Biochemist: Our antibody Fv covers a largely helical surface of a Paenibacillus XRE family transcriptional regulator, including a short loop.

Target: MTRIQFRLVEARKKNGLTPNQVSEATGIDMRTLSGLEKGVLRPDPEKLSKLAKLYEVSVDWLRGHINNPKTTLSEDEKAAANAITSYDLAAFLEQPFEHNGKPLNREAKKKLYVMAQLLLDQDD

Starting Fv: VH: EVQLVESGGGLVQPGGSLRLSCAASGFTVSDYAIHWVRQAPGKGLEWVAAIHLKYRLIYYADSVKGRFTISADTSKNTAYLQMNSLRAEDTAVYYCSRFDNKGTLDVWGQGTLVTVSS VL: DIQMTQSPSSLSASVGDRVTITCRASQDIDDELAWYQQKPGKAPKLLIYSATSLQSGVPSRFSGSRSGTDFTLTISSLQPEDFATYYCQQDYTDPLTFGQGTKVEIK

The two are predicted to dock like this:
């Protein structure tokens, strides 16, 4: 499981930013930013949101909940939506869904799929 | 095969102007910060300016503020350093460099010489 | 601005010697420090980033270490191609600043 401080450092450096530049862009002071990147401080939701927006990654990725950093709508979310709207259970079951950091098993995926279909069928 | 190539150096009189170019290949100039670093003959390295187009961030050393302007043209994948009101102390080899995804200047050009002399 | 004080300004050494160069930051810069090698007429070459990480393609005889605001570049066994000038540089805050340089000469 990847710790948030390592993802914060990775994301900053991937965007070619110095700590000072992040501080100026987000209003987070340099000492706080250093503490977050060292893992000495825990980011509150507001700071985490500002950093995620600046780095163009999701908050869930920064927390280590998902492995794809660059989605406005995740590829997993797109694939799930397509599987649901096209009534393709097999495609849905092949998606690598996680909930609270745990992979969903096939039975959980089937239940989720059925519930999503029932909600969509209310309009049909 | 990431490369940076500087050009535009030469001899200029005090008070004159030059524009340096930093042509990038193997990466997109807007994705990284581009830095200019200079080295006077027989002296150490001195940071001059930086631009990060993605974040609209531009910084200058105090010694060049108000005289130098850094810019970039994404269609030509090139960064520029416009140097105005040149002084003898601006005489140096000017390098451009990329601030990479490891958080440091990893790729440097070979430099272009600017000589400011009467 | 963060001042980087590099020492010594020059040193003489023989092939095979262990060489140590020190750089002190005027304030805490975390591990945001790089080491460069420069040969006459050439651009600087990155050796070490993030204080201790070896750049790809750089020989393992080069290493970096940190103790607080003191940073050290070590060459464990000096080779003929290592005679050059070495610079530290902080990338913690703008303006980026360099040490004054250390010239390593053959004895």
């Amino acid at each position: 499981m990847t710790r948030i401080q390592f993802r914060l450092v990775e994301a900053r450096k991937k965007n070619g930013l110095t700590p000072n530049q992040v501080s100026e862009a987000t209003g987070i002071d340099m000492r706080t930013l250093s503490g977050l990147e060292k893992g000495v401080l825990r980011p509150d939701p507001e700071k985490l949101s500002k950093l995620a927006k600046l780095y163009e990654v999701s908050v869930d990725w920064l927390r280590g909940h998902i492995n794809n950093p660059k989605t406005t709508l995740s590829e997993d979310e797109k694939a799930a939506a397509n599987a649901i709207t096209s009534y393709d259970l097999a495609a849905f079951l092949e998606q690598p869904f996680e909930h609270n950091g745990k992979p969903l098993n096939r039975e959980a995926k089937k239940k989720l799929y059925v519930m999503a279909q029932l909600l969509l069928d209310q309009d049909d | 095969e990431v490369q940076l190539v500087e050009s535009g150096g030469g001899l200029v009189q005090p008070g004159g102007s030059l524009r340096l170019s930093c042509a990038a290949s193997g990466f997109t100039v807007s994705d990284y910060a581009i830095h200019w670093v200079r080295q006077a003959p027989g002296k150490g390295l001195e940071w001059v300016a930086a631009i990060h187009l993605k974040y609209r961030l531009i910084y200058y050393a105090d010694s060049v503020k108000g005289r130098f302007t850094i810019s970039a043209d994404t269609s030509k994948n090139t960064a520029y350093l416009q140097m105005n009101s040149l002084r003898a102390e601006d005489t140096a080899v000017y390098y451009c460099s990329r601030f990479d995804n490891k958080g440091t200047l990893d790729v440097w050009g070979q430099g272009t010489l600017v000589t400011v002399s009467s | 601005d963060i001042q980087m004080t590099q020492s010594p300004s020059s040193l003489s050494a023989s092939v095979g010697d262990r060489v140590t160069i020190t750089c002190r930051a005027s304030q805490d810069i975390d591990d945001e420090l790089a080491w460069y090698q420069q040969k006459p007429g050439k651009a600087p070459k990155l050796l070490i980033y993030s204080a201790t990480s070896l750049q790809s393609g750089v020989p393992s005889r080069f290493s970096g270490s940190r103790s607080g605001t003191d940073f050290t570049l070590t060459i464990s066994s000096l080779q003929p191609e290592d005679f050059a000038t070495y610079y530290c540089q902080q990338d913690y805050t703008d303006p980026l600043t360099f040490g004054q340089g250390t010239k390593v000469e053959i004895k």

Structural biologist: Every structure and outcome here is a computed view of the interface, with no bench measurement behind it. H: and L: mark the heavy and light chains, each numbered sequentially; unprefixed residues are the target's.

Biochemist: In CDR-H2, H:Lys54 hydrogen-bonds to Asn15 and forms a salt bridge with Glu56. How would H:p.Lys54Arg shift binding?

Structural biologist: It would probably not shift. Arginine keeps the Asn15 bond but loses the bridge, while H:Phe99 gains contact with Leu17, perhaps compensating. Lysine stays.

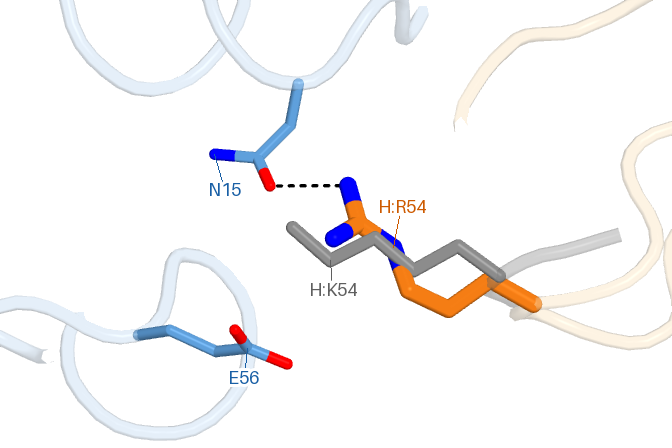
H:p.Lys54Arg beside Asn15 and Glu56, with the old side chain gray, the new one orange and target residues blue. Throughout, dashed lines are the polar contacts of just the one model drawn; the description keeps to bonds found in a majority of the models.

Biochemist: In CDR-L3, L:Tyr92 rests against Pro19 and Met30 and bonds backbone to backbone with Asn20. Does L:p.Tyr92Gly improve or worsen binding?

Structural biologist: It is predicted to worsen it, with no reliable placement. Glycine presumably leaves that hydrophobic patch uncovered and loosens the loop.

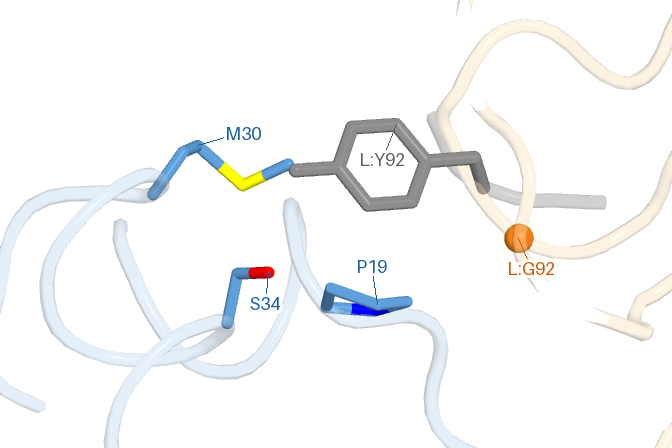
L:p.Tyr92Gly with Pro19, Met30 and Ser34.

Biochemist: At the same position, does L:p.Tyr92Leu outperform the current lead?

Structural biologist: No, they are predicted to perform alike. Leucine preserves tyrosine's contacts, suggesting that nonpolar bulk suffices, although salt bridges from L:Asp28 to Lys38 and L:Glu32 to Lys13 disappear. Tyrosine stays.

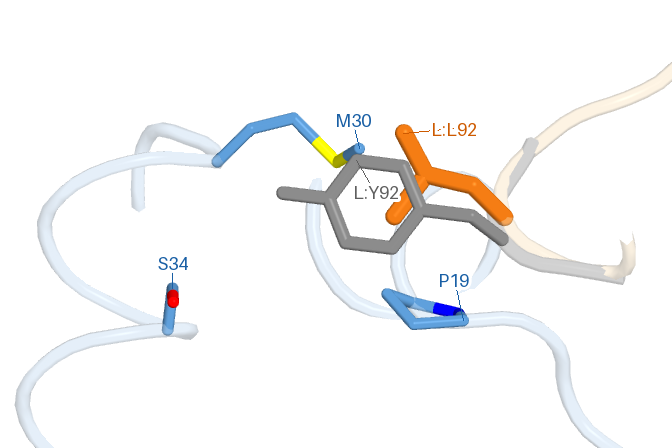
L:p.Tyr92Leu with Pro19, Met30 and Ser34.

Biochemist: H:Phe99 in CDR-H3 lies against Gly16 and Thr18, and L:Ser50 in CDR-L2 hydrogen-bonds to Lys13. Does H:p.Phe99Ser/L:p.Ser50Pro leave binding intact?

Structural biologist: No, it is expected to impair binding, and the mutant's position is uncertain. Losing the ring, losing the hydroxyl or constraining the backbone with proline could each be responsible.

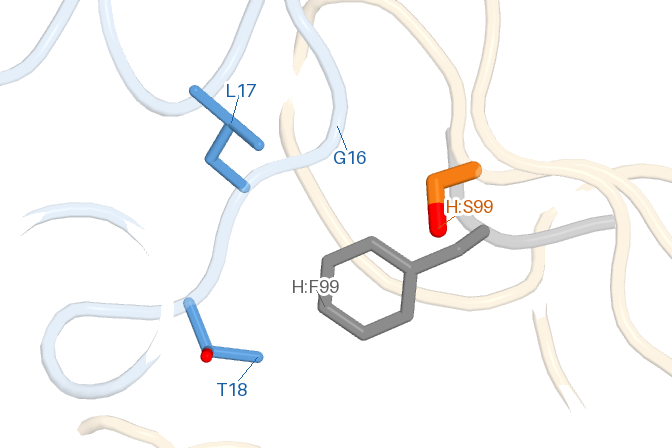
H:p.Phe99Ser near Gly16, Leu17 and Thr18.

Biochemist: L:Asp94 hydrogen-bonds to Gln21, close to L:Tyr92 on its hydrophobic patch. How would binding shift with L:p.Tyr92Lys/L:p.Asp94Ser?

Structural biologist: It would likely weaken, and no dependable arrangement emerges. Lysine's charge may suit that patch poorly, and serine may fall short of Gln21, but their effects cannot be separated.

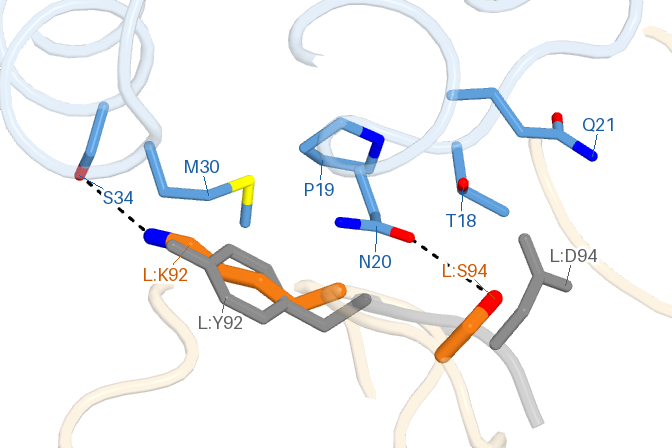
L:p.Tyr92Lys/L:p.Asp94Ser with Thr18, Pro19, Asn20, Gln21, Met30 and Ser34.

Biochemist: Does L:p.Asp94Tyr alone, replacing that Gln21 partner, improve or worsen binding?

Structural biologist: It worsens predicted binding and leaves the docking unresolved. A bulky ring probably fits this polar site less well than a carboxylate.

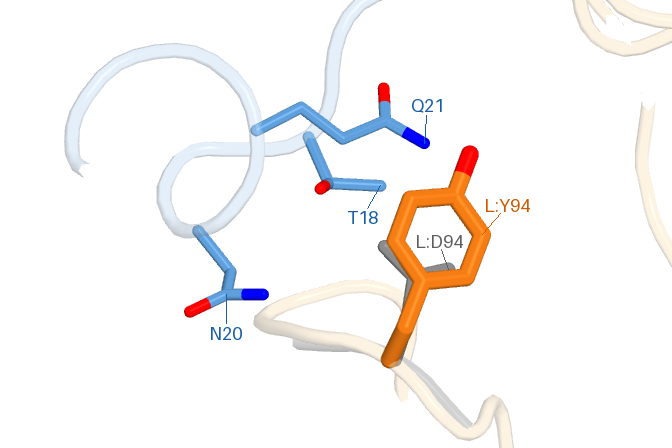
L:p.Asp94Tyr laid onto the earlier design's pose, with Thr18, Asn20 and Gln21.

Biochemist: L:Leu96 only grazes Thr18. Does L:p.Leu96Met outperform the current lead?

Structural biologist: No, it is predicted to underperform, without a trustworthy placement. So slight a contact does not explain that. The starting design still leads.

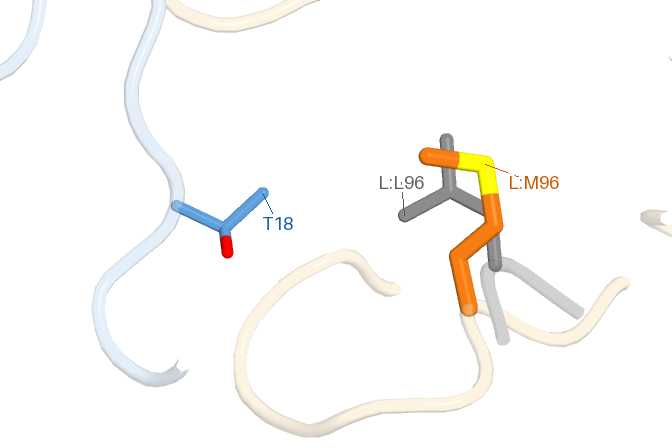
L:p.Leu96Met beside Thr18.

Biochemist: Back at L:Asp94 and its bond to Gln21, does L:p.Asp94Glu leave binding intact?

Structural biologist: Yes, and predicted binding improves greatly. Glutamate hydrogen-bonds to Thr18, Asn20 and Gln21 and nestles against Thr18 and Gln21, while L:Glu32 gains contact with Pro19. The extra methylene apparently carries the same charge within reach of more hydrogen-bond donors. This becomes the current lead.

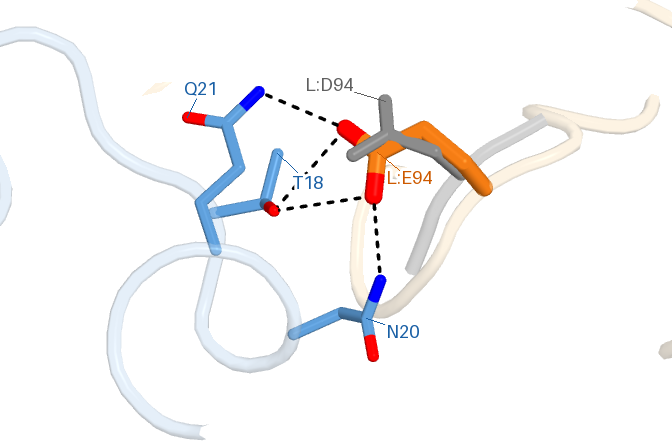
L:p.Asp94Glu with Thr18, Asn20 and Gln21.

Biochemist: H:Tyr55 sits against Asn15, Leu17 and Leu54, hydrogen-bonding to Asn15 and the Leu54 backbone. How would H:p.Tyr55Phe shift binding?

Structural biologist: Probably hardly at all. The hydrogen bonds go but the packing remains, so the ring seems to matter more than its hydroxyl. We keep tyrosine.

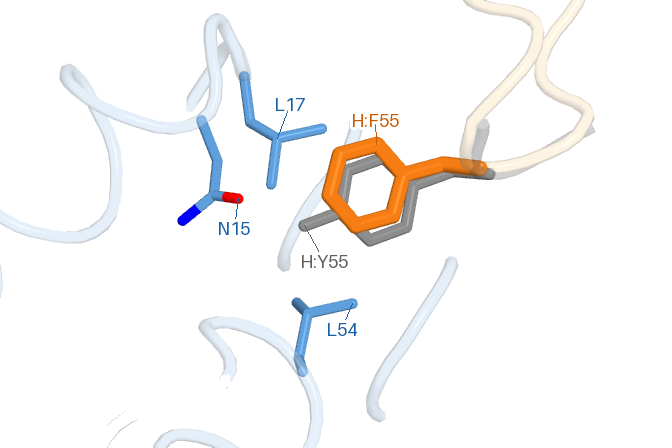
H:p.Tyr55Phe with Asn15, Leu17 and Leu54.

Biochemist: H:Leu57 leans on Gln21, and L:Glu94 bonds to Thr18, Asn20 and Gln21. Does H:p.Leu57Phe/L:p.Glu94Tyr improve or worsen binding?

Structural biologist: It worsens it sharply in the prediction, leaving no credible docking. Losing the carboxylate is a plausible cause, since tyrosine already fares poorly there, but the phenylalanine's share is unknown.

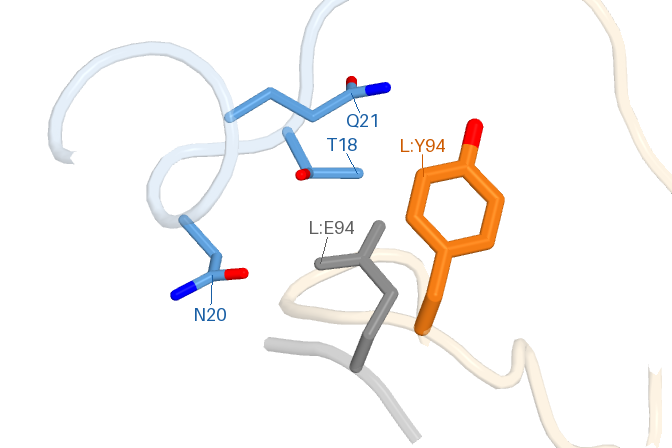
L:p.Glu94Tyr with Thr18, Asn20 and Gln21.

Biochemist: L:Tyr92 still covers Pro19 and Met30. Does L:p.Tyr92Phe outperform the current lead?

Structural biologist: No, their computed binding is similar. Phenylalanine keeps that packing and the Asn20 backbone bond, so this hydroxyl also looks dispensable. The lead is unchanged.

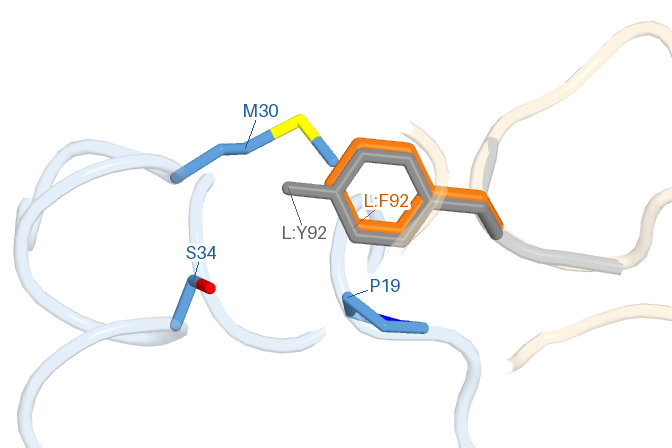
L:p.Tyr92Phe with Pro19, Met30 and Ser34.

Biochemist: H:His52 hydrogen-bonds to the Asn15 backbone. Does H:p.His52Tyr leave binding intact?

Structural biologist: Yes, and it is predicted to improve it. Tyrosine retains that bond and also reaches Leu17. The added hydrophobic contact may outweigh the loss of H:Lys54's bond to Asn15 and H:Tyr55's packing there. This mutant becomes the current lead.

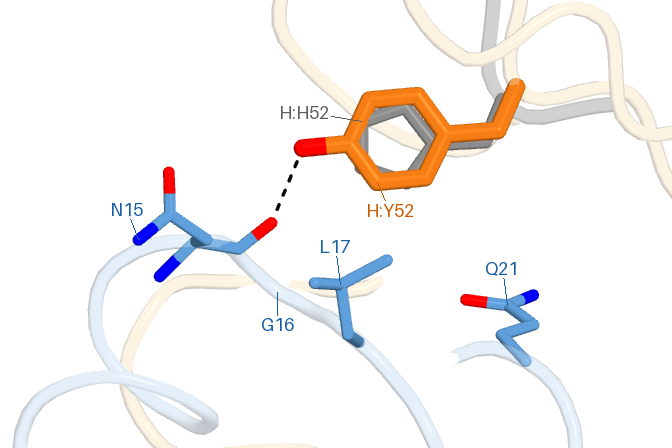
H:p.His52Tyr with Asn15, Gly16, Leu17 and Gln21.

Biochemist: L:Asp91 brushes Thr18 and Pro19, while L:Tyr92 meets Pro19, Met30 and the Asn20 backbone. How would L:p.Asp91Thr/L:p.Tyr92Trp shift binding?

Structural biologist: It would probably strengthen. Threonine remains marginal, while tryptophan keeps tyrosine's contacts and extends to Arg31. H:Lys54 regains its Asn15 bond and L:Leu96 settles against Thr18. L:Asp28 loses its Lys38 bridge, but L:Glu32 no longer sits near the like-charged Glu37. Broader coverage or a removed charge could help; neither edit is isolated. Both enter the current lead.

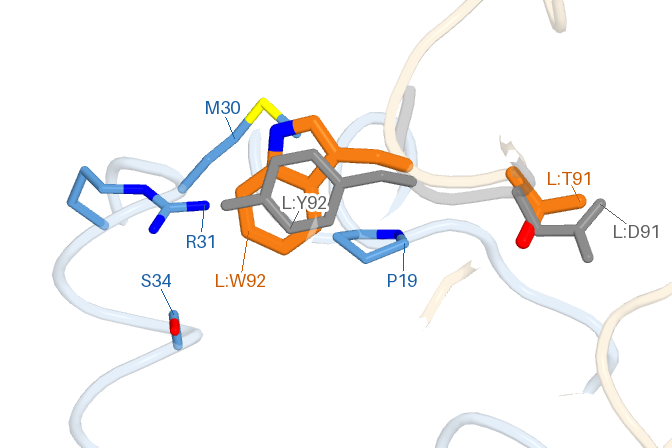
L:p.Asp91Thr/L:p.Tyr92Trp with Pro19, Met30, Arg31 and Ser34.

Biochemist: H:Asp100 skims Lys13 and Gly16, and L:Glu94 holds Thr18, Asn20 and Gln21. Does H:p.Asp100Glu/L:p.Glu94Leu improve or worsen binding?

Structural biologist: It is predicted to worsen it greatly, with no secure placement. Leucine cannot make glutamate's side-chain hydrogen bonds, a likely cause, though the heavy-chain edit may contribute.

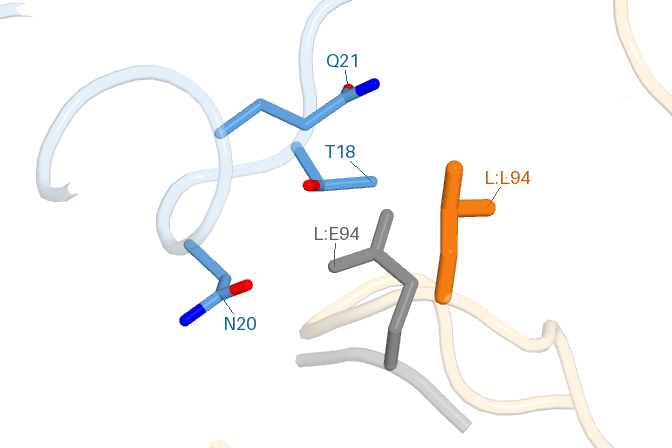
L:p.Glu94Leu with Thr18, Asn20 and Gln21.

Biochemist: Which design comes out best overall?

Structural biologist: The one carrying H:p.His52Tyr/L:p.Asp91Thr/L:p.Tyr92Trp/L:p.Asp94Glu. Its interface is confidently modelled, and its predicted binding is far better than the starting design's.

Final Fv: VH: EVQLVESGGGLVQPGGSLRLSCAASGFTVSDYAIHWVRQAPGKGLEWVAAIYLKYRLIYYADSVKGRFTISADTSKNTAYLQMNSLRAEDTAVYYCSRFDNKGTLDVWGQGTLVTVSS VL: DIQMTQSPSSLSASVGDRVTITCRASQDIDDELAWYQQKPGKAPKLLIYSATSLQSGVPSRFSGSRSGTDFTLTISSLQPEDFATYYCQQTWTEPLTFGQGTKVEIK

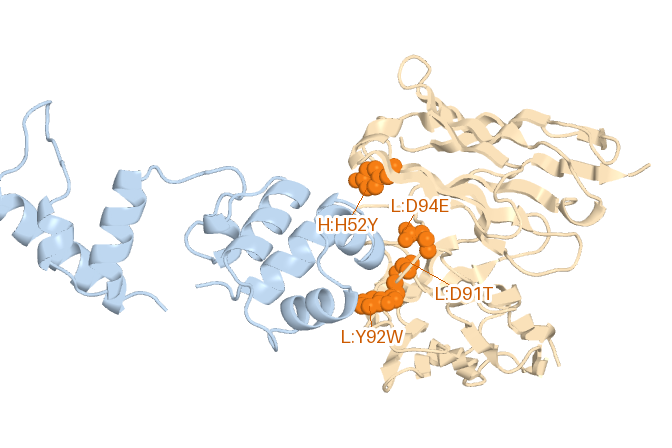
The whole final complex, with the target pale blue, the binder pale orange and side chains that differ from the start as orange spheres.

Biochemist: What does this target want from a binder?

Structural biologist: The predictions favor glutamate at L:94, long enough to bond with Thr18, Asn20 and Gln21. At L:92 they favor a large hydrophobic side chain over Pro19 and Met30, with tryptophan, alongside L:Thr91, faring best. They also favor tyrosine at H:52, combining an Asn15 backbone bond with Leu17 contact, and H:55 does equally well with either ring tried.

Around that core, the model has H:Phe99 on Gly16 and Thr18, H:Tyr59 on Gln21 and Glu24, and acidic CDR-L1 residues facing Arg12, Lys13, Arg31 and Lys38, though none is tested alone.

The predictions argue against glycine at L:92, tyrosine at L:94 and methionine at L:96. Lysine at L:92, serine or leucine at L:94, and H:p.Phe99Ser/L:p.Ser50Pro also look best avoided, although that evidence comes only from paired edits.